# A Nanobody Meets an ArsR-Type Helix-Turn-Helix Domain

The target is an HTH arsR-type domain-containing protein from an unclassified Candidatus Bathyarchaeota archaeon: MIDSEKAEKLLKALADKSRLQILECIQEGTSNPGEIAKDLNRHRSTIEKHLRVLLAARIVEKVPSLTKGGQLSVRYKVRENAVTLLAKIREAIKEDLG

The starting binder is a nanobody, numbered here, like the target, sequentially along the chain shown: DVQLVESGGGLVQAGGSLRVSCAASGRTSLINAMGWFRQAPGKEREFVAAIGVFRDKTYYADSVKGRFTISRDSAKNTVYLQMNSLKPEDTAVYYCAAKVGASVLGPYEEEAYNYWGQGTQVTVSS

Predicted complex (target, then binder):
Amino acid sequence: MIDSEKAEKLLKALADKSRLQILECIQEGTSNPGEIAKDLNRHRSTIEKHLRVLLAARIVEKVPSLTKGGQLSVRYKVRENAVTLLAKIREAIKEDLG
Amino acid sequence: DVQLVESGGGLVQAGGSLRVSCAASGRTSLINAMGWFRQAPGKEREFVAAIGVFRDKTYYADSVKGRFTISRDSAKNTVYLQMNSLKPEDTAVYYCAAKVGASVLGPYEEEAYNYWGQGTQVTVSS
């Protein structure tokens, strides 16, 4: 039996083109909010708002890192189960949802 | 699992061109990026180029920028490296690599890549 409340939160978090693009960036290796914003040509604050939604839905997690100058920075990692889910969504779209 | 098979290496004169290919098979839906690395005799393996599979964003080492082009055929799960204006210092074994799974490491980093091909020799004569 599906937990409808958790399922709704997950599905709503994924049902946004901008958030899907952010997840693609992170999976390809662009995982700092500033870098994502530059790559997608969006404001950093917009990217951070989307990341908060993805974080609350447990699709991504924060990973501390260091900048080239040695300062603490935050990168985002797509959780392994979410990577698998996204791959299955892409497979389904390729085969029949078109 | 993912298997990578390179092809297209060979001998070419300086100033010439060569195209190498890498075909991916197996669980390819998990691939996030594919890349090319090279290793000359007695040297460390170095990054050459990479391409993200979702948006086809490309990445190049400074030493090859403007001369090499990476591209991808998504229908065939194949990446290509078109190498133009080849120099003797481009002589190396070229390895295909695939980035799979959840990682924060970027496309330039060798450690980001989980699967590797056996390599194809490119030799540039003067």

Everything below, structures and rankings alike, comes out of a structure prediction model; no experiment has checked any of it.

## 1. F54->Y, Y59->L and A102->K

What happens when CDR2 takes F54->Y and Y59->L while CDR3 takes A102->K? The mutant is expected to be a weaker binder, so the starting design remains the running best. Y54 keeps all of F54's contacts with the target's E24, Q27, E28 and R90, and adds a hydrogen bond to R90. L59 loses a slight touch on T30. K102 gains a salt bridge with the target's E80, but gives up A102's packing on K77 and its backbone hydrogen bond to E80. One possible reason is that a lysine here sits near another positive charge, K77. The three replacements came together, so none can be blamed alone.

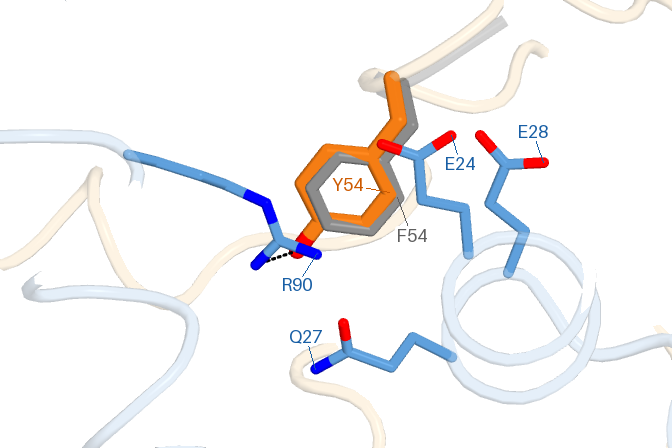
Close-up of F54->Y, with the old side chain gray, the new one orange and the target's E24, Q27, E28 and R90 blue. Here and below, any dashes link polar atoms that lie close in one sampled model; the text goes by what most predictions agree on, which may be fewer bonds.

## 2. S103->V

Does a greasy side chain do more than a small polar one at position 103 of CDR3? The replacement is predicted to be harmless, neither gain nor loss, and the running best stays. S103 only grazes the target's I26 and K77, and V103 holds no lasting contact at all. With so little there to begin with, there is probably little to lose.

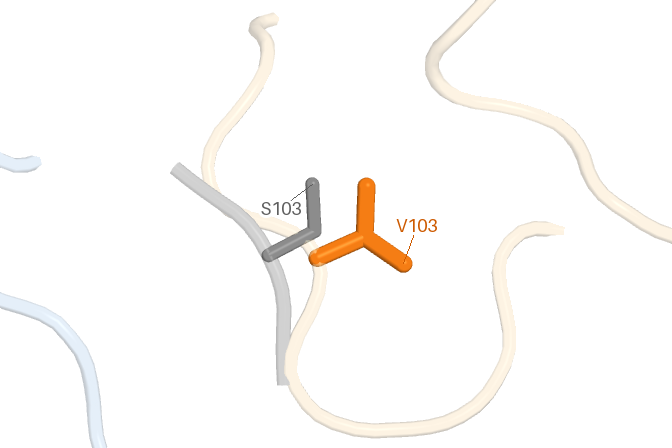
Close-up of S103->V; no target residue is close enough to be drawn.

## 3. V104->H

One step along CDR3, V104 lies against the target's V63, R75 and K77. Can a histidine take its place? In silico it performs about as well as the running best, which is kept. H104 still packs on V63 and R75 but not on K77, and its backbone now hydrogen-bonds to the target's S31. Elsewhere, the binder's Y59 gains a hydrogen bond to T30. Perhaps these gains and the loss roughly cancel.

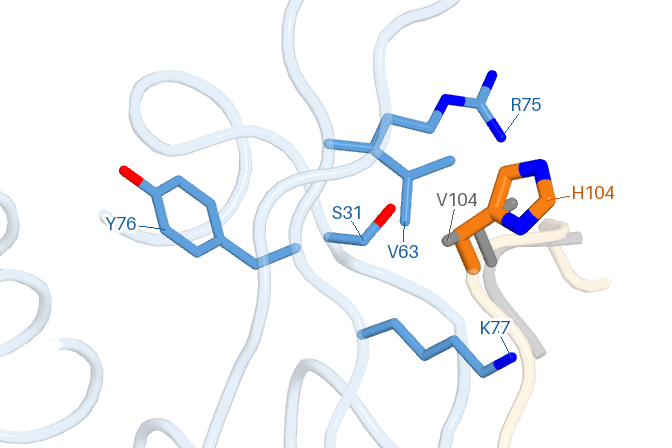
Close-up of V104->H, with the target's S31, V63, R75, Y76 and K77.

## 4. N32->E, S103->G and V104->L

Now suppose N32->E in CDR1 joins S103->G and V104->L in CDR3. Does the trio help? It underperforms in silico, and the running best is unchanged. E32 still packs on the target's Q27 and adds a hydrogen bond to it. G103 retains only a faint touch on I26. L104 keeps V63 but loses R75 and K77, so although leucine is as greasy as valine, its different shape may suit this patch less well. The mutant cannot say which replacement costs most.

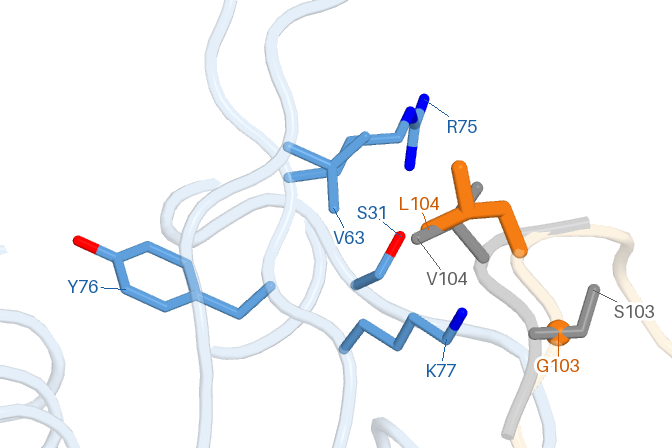
Close-up of V104->L and S103->G, with the target's S31, V63, R75, Y76 and K77.

## 5. F54->R, R55->S and P107->D

What if the charge in CDR2 moves over by one, with F54->R and R55->S, while CDR3 takes P107->D? The mutant comes out far behind in the prediction, and the running best stands. Before, F54 packs on the target's E24, Q27, E28 and R90, R55 forms salt bridges with E28 and D39, and P107 rests on G29. Afterwards the model settles on no trustworthy placement, so no new contacts can be read. Losing F54's aromatic surface may be part of the trouble, but the three changes are not separated.

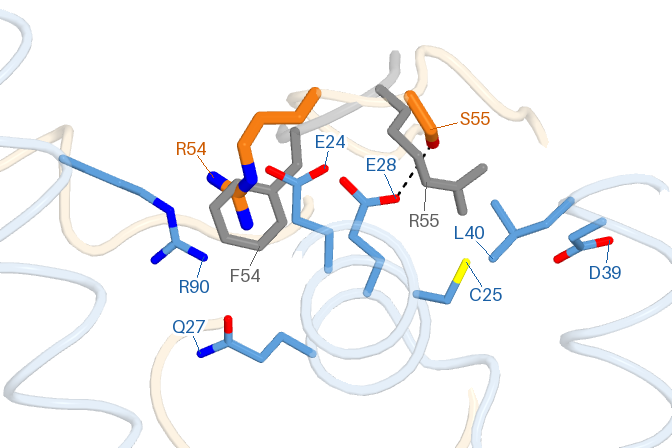
Close-up of F54->R and R55->S, with the target's E24, C25, Q27, E28, D39, L40 and R90.

## 6. R27->D, R55->V and S103->I

R27 in CDR1 sits near the target's K88, positive beside positive. Does R27->D help when combined with R55->V in CDR2 and S103->I in CDR3? The mutant is predicted to bind worse, and the running best is retained. D27 removes the clash of charges but finds no steady partner, and neither does I103. V55 keeps only the backbone hydrogen bond to E28, and V104 loses its packing on V63. A likely contributor is that valine's side chain cannot make a polar contact with E28, though the result belongs to all three replacements.

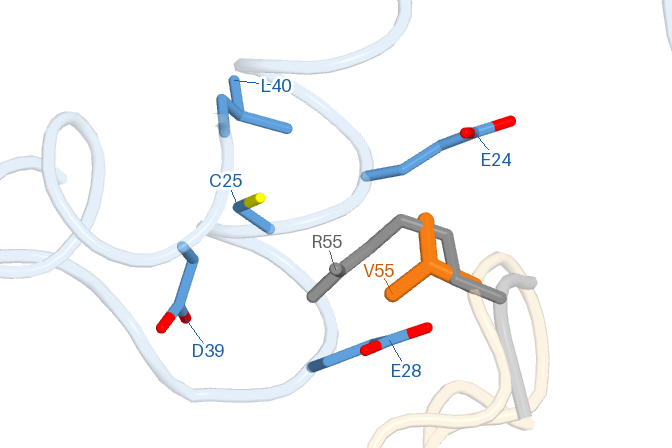
Close-up of R55->V, with the target's E24, C25, E28, D39 and L40.

## 7. R55->T

What if R55 gives way to a short side chain that is still polar? Alone, R55->T is predicted to be helpful, and this mutant becomes the running best. The salt bridges with the target's E28 and D39 disappear. In return, T55 packs on E28 and adds a side-chain hydrogen bond to it, while its backbone keeps the one R55 already had. N32 also gains a hydrogen bond to the backbone of Q27. The contacts show a trade, but do not explain why it comes out favorable.

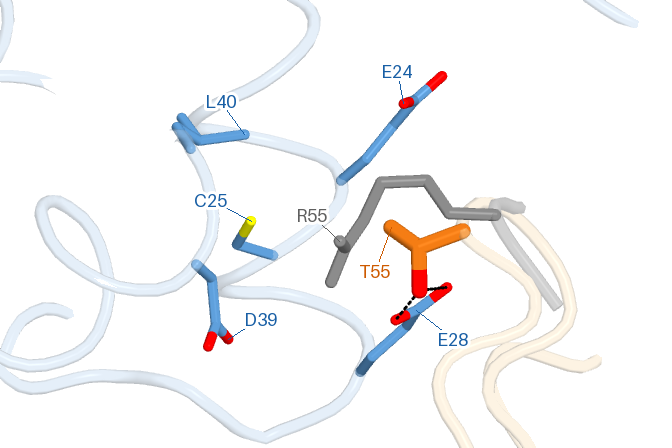
Close-up of R55->T, with the target's E24, C25, E28, D39 and L40.

## 8. F54->S and G106->T

Can position 54 manage with a small polar side chain, if CDR3 also takes G106->T? The pair is expected to be a weaker binder, so the running best, with T55, holds. S54 keeps E24 and the backbone hydrogen bond to E28, but loses the packing on Q27 and R90. T106 merely grazes G29, as G106 did. Several neighbors pick up contacts: S29 with R90, N32 with E28, and A102 with K77. V104, however, loses R75. Serine is probably too small to cover what the phenyl ring covers.

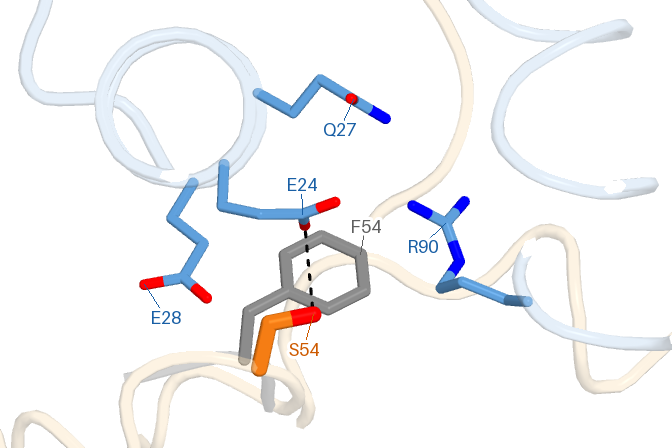
Close-up of F54->S, with the target's E24, Q27, E28 and R90.

## 9. F54->D

What does a negative charge do at position 54, with nothing else altered? It is predicted to be severely harmful, and the running best is kept. F54's packing on E24, Q27, E28 and R90 has no readable successor, because the model gives no reliable placement. Here the blame is isolated: the aspartate would sit close to the acidic E24 and E28, where like charges likely repel.

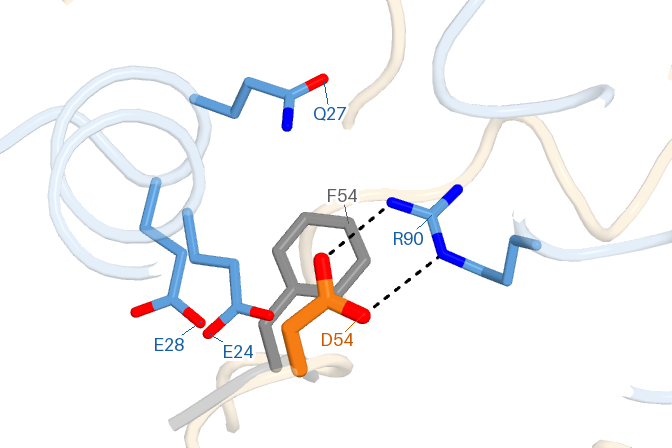
Close-up of F54->D, with the target's E24, Q27, E28 and R90.

## 10. N32->D, F54->K and A102->S

If the neighborhood of position 54 is acidic, would a lysine do better there, alongside N32->D and A102->S? This mutant falls far behind in silico, leaving the running best in place. Before, N32 hydrogen-bonds to the backbone of the target's Q27 and packs on its side, F54 covers its four residues, and A102 packs on K77 and E80. Afterwards the binder's position is too uncertain to interpret. Lysine's charge may not make up for the lost aromatic surface, but three changes share the result.

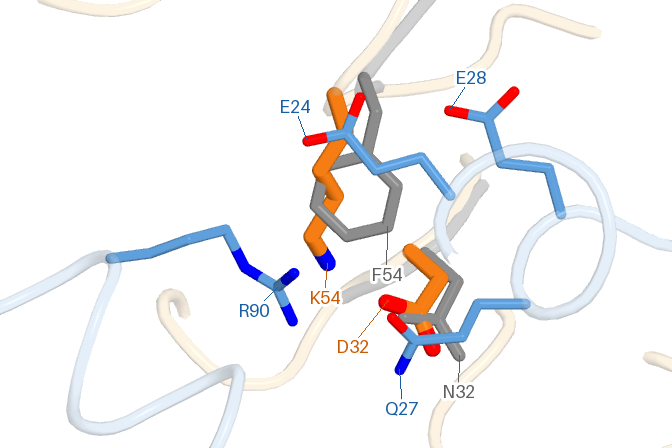
Close-up of F54->K and N32->D, with the target's E24, Q27, E28 and R90.

## 11. A102->L and V104->H

Is there room for something larger at position 102, with V104->H beside it? The mutant is expected to be a far weaker binder, and the running best does not change. L102 reaches V83 and keeps its packing on E80, but loses K77 and the backbone hydrogen bond to E80. H104 again trades K77 for a backbone hydrogen bond to S31. Since V104->H alone made little difference in the starting design, suspicion falls on the bulkier L102, without proof.

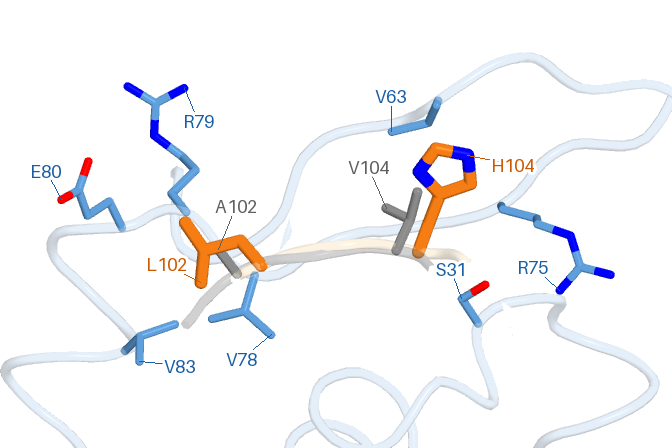
Close-up of V104->H and A102->L, with the target's S31, V63, R75, V78, R79, E80 and V83.

## 12. L30->Y and G106->P

L30 in CDR1 has no steady contact with the target. Can a tyrosine there find one, while CDR3 takes G106->P? The mutant outperforms the running best in silico and replaces it. Y30 packs on the target's T84 and A87. P106 only skims G29, as G106 did, and V104 loses its packing on R75. The new aromatic contact is a plausible source of the gain, though proline might also contribute, and the two are not tested apart.

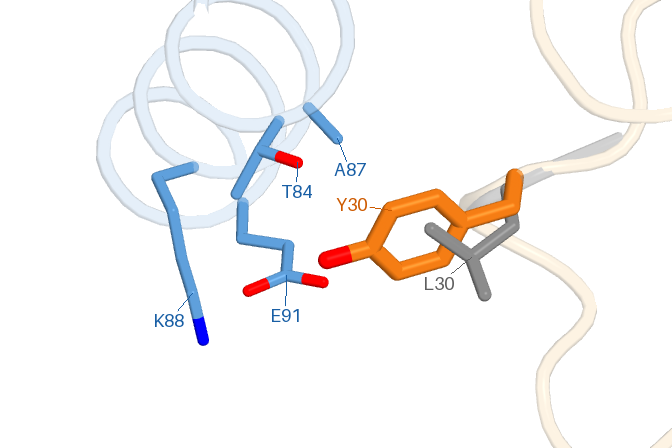
Close-up of L30->Y, with the target's T84, A87, K88 and E91.

## 13. Y108->T

Does it matter that a large aromatic residue stands at position 108, late in CDR3? Apparently not: Y108->T is predicted to be neutral, and the running best stays. Neither side chain makes steady contact with the target, which fits the flat result.

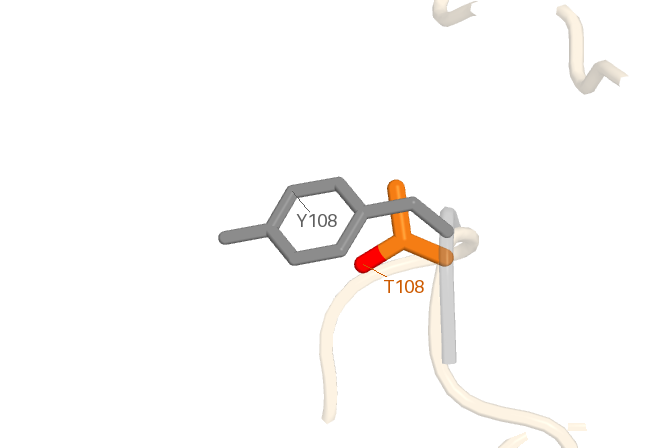
Close-up of Y108->T; no target residue is close enough to be drawn.

## 14. S29->V, A33->G and L105->Y

What follows from S29->V and A33->G in CDR1 with L105->Y in CDR3? The mutant comes out behind in the prediction, and the running best survives. V29 still packs on the target's E91 but loses S29's hydrogen bond, as a nonpolar side chain must. G33 and Y105 each lose a slight touch on E28. N32 drops its hydrogen bond to the backbone of Q27, while V104 regains V63. The cost cannot be assigned to one replacement.

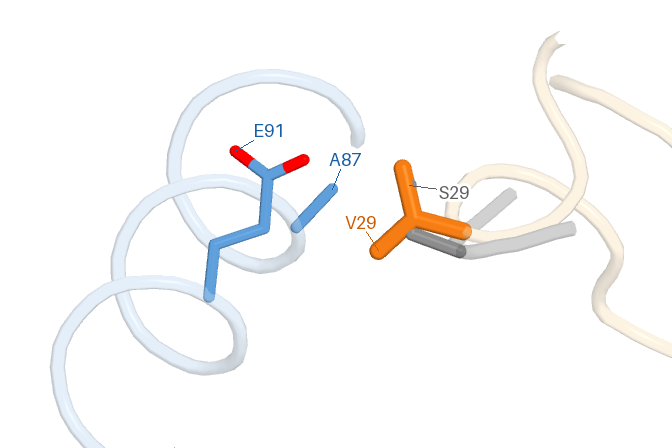
Close-up of S29->V, with the target's A87 and E91.

## 15. T55->R and A102->P

Would the arginine be welcome back at position 55, together with A102->P? The pair is predicted to bind worse, so T55 stays in the running best. R55 recovers its salt bridges with E28 and D39 but gives up threonine's side-chain hydrogen bond. P102 packs on K77, E80 and V83, yet loses the backbone hydrogen bond to E80, as expected of a residue with no backbone N-H to offer. V104 even regains V63 and R75. More contacts, evidently, need not mean a better ranking.

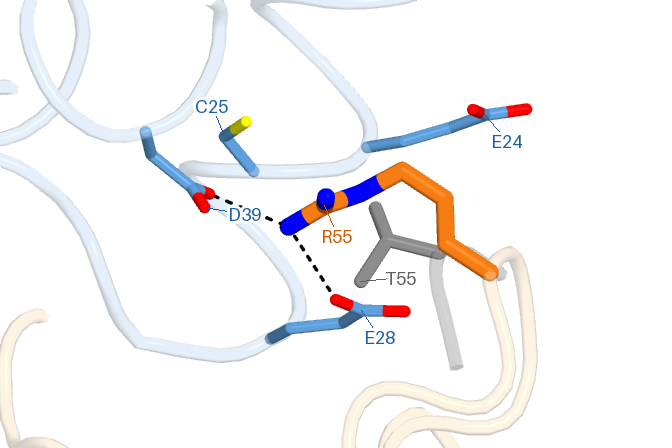
Close-up of T55->R, with the target's E24, C25, E28 and D39.

## 16. S29->G and P107->I

And if position 29 has no side chain at all, with P107->I in CDR3? The mutant underperforms in silico, and the running best remains. G29 loses both the hydrogen bond and the packing on the target's E91, keeping only a light touch on A87. I107 grazes E28 and G29 just as P107 did, and K99 gains packing on E28. The missing polar side chain at 29 is the likelier cause, but not an isolated one.

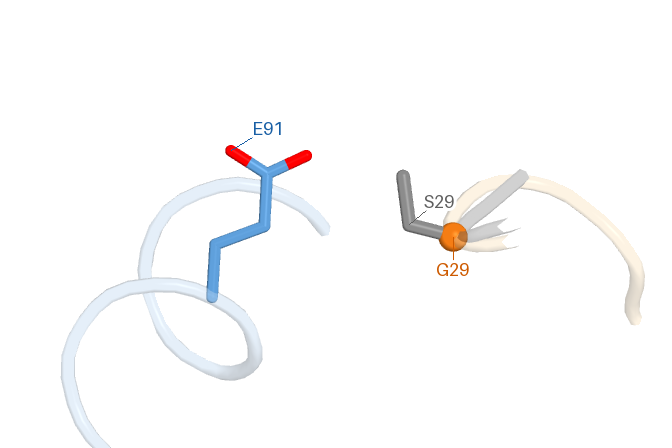
Close-up of S29->G, with the target's E91.

## 17. D56->G, V104->I and Y108->T

Finally, what do D56->G in CDR2 and V104->I and Y108->T in CDR3 do together? The mutant is expected to be a stronger binder and becomes the running best. V104 had been packing on K77 alone; I104 packs on S31, V63, R75 and K77. Its slightly larger greasy side chain may fill this patch better. G56 grazes E28 as D56 did, and T108 touches nothing. D56->G might still matter, so the credit stays shared.

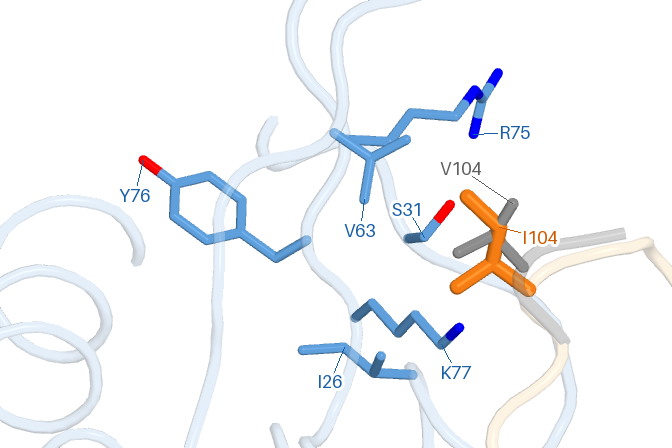
Close-up of V104->I, with the target's I26, S31, V63, R75, Y76 and K77.

## The Design That Remains

The last mutant is the overall best, predicted to be far better than the start. It carries L30->Y, R55->T, D56->G, V104->I, G106->P and Y108->T: DVQLVESGGGLVQAGGSLRVSCAASGRTSYINAMGWFRQAPGKEREFVAAIGVFTGKTYYADSVKGRFTISRDSAKNTVYLQMNSLKPEDTAVYYCAAKVGASILPPTEEEAYNYWGQGTQVTVSS

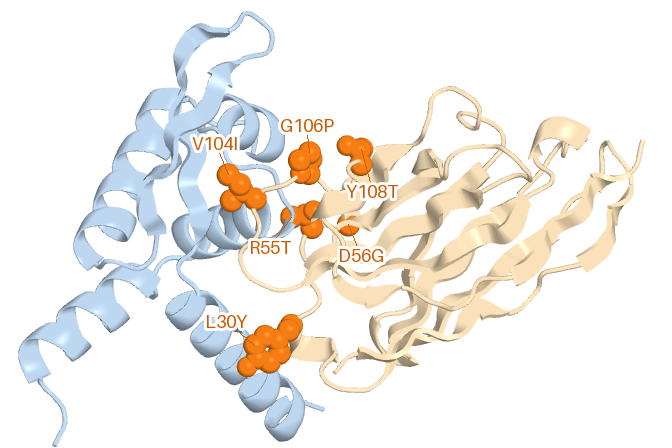
The whole final complex, with the target pale blue, the binder pale orange and the side chains that differ from the start shown as orange spheres.

## What This Target Wants from a Binder

The predictions favor a flat aromatic side chain at position 54, against the target's E24, Q27, E28 and R90. Aspartate alone is severely harmful there; serine, lysine and arginine also fall behind, though always in company. Tyrosine keeps the contacts but was never tested alone.

Next to it, position 55 favors threonine, short and polar, over arginine, despite the lost salt bridges. At 104, a branched greasy residue suits the patch around V63, R75 and K77: isoleucine appears in the best design, histidine alone is neutral, and leucine came with a weaker mutant.

Position 102 seems to want a small alanine, since lysine, serine, leucine and proline all came with losses, never singly. Serine at 29, facing E91, and asparagine at 32, facing Q27, look worth keeping on similarly shared evidence. Tyrosine at 30 probably helps by reaching A87. K57, paired with D39, and K99, bonded to the backbone of Q27, hold contacts in the final design but were never varied.

What should be avoided? Above all, acidic side chains at 54, beside E24 and E28, and, more tentatively, bulk at 102. Positions 103 and 108 tolerate the single changes tried, so they offer freedom rather than grip.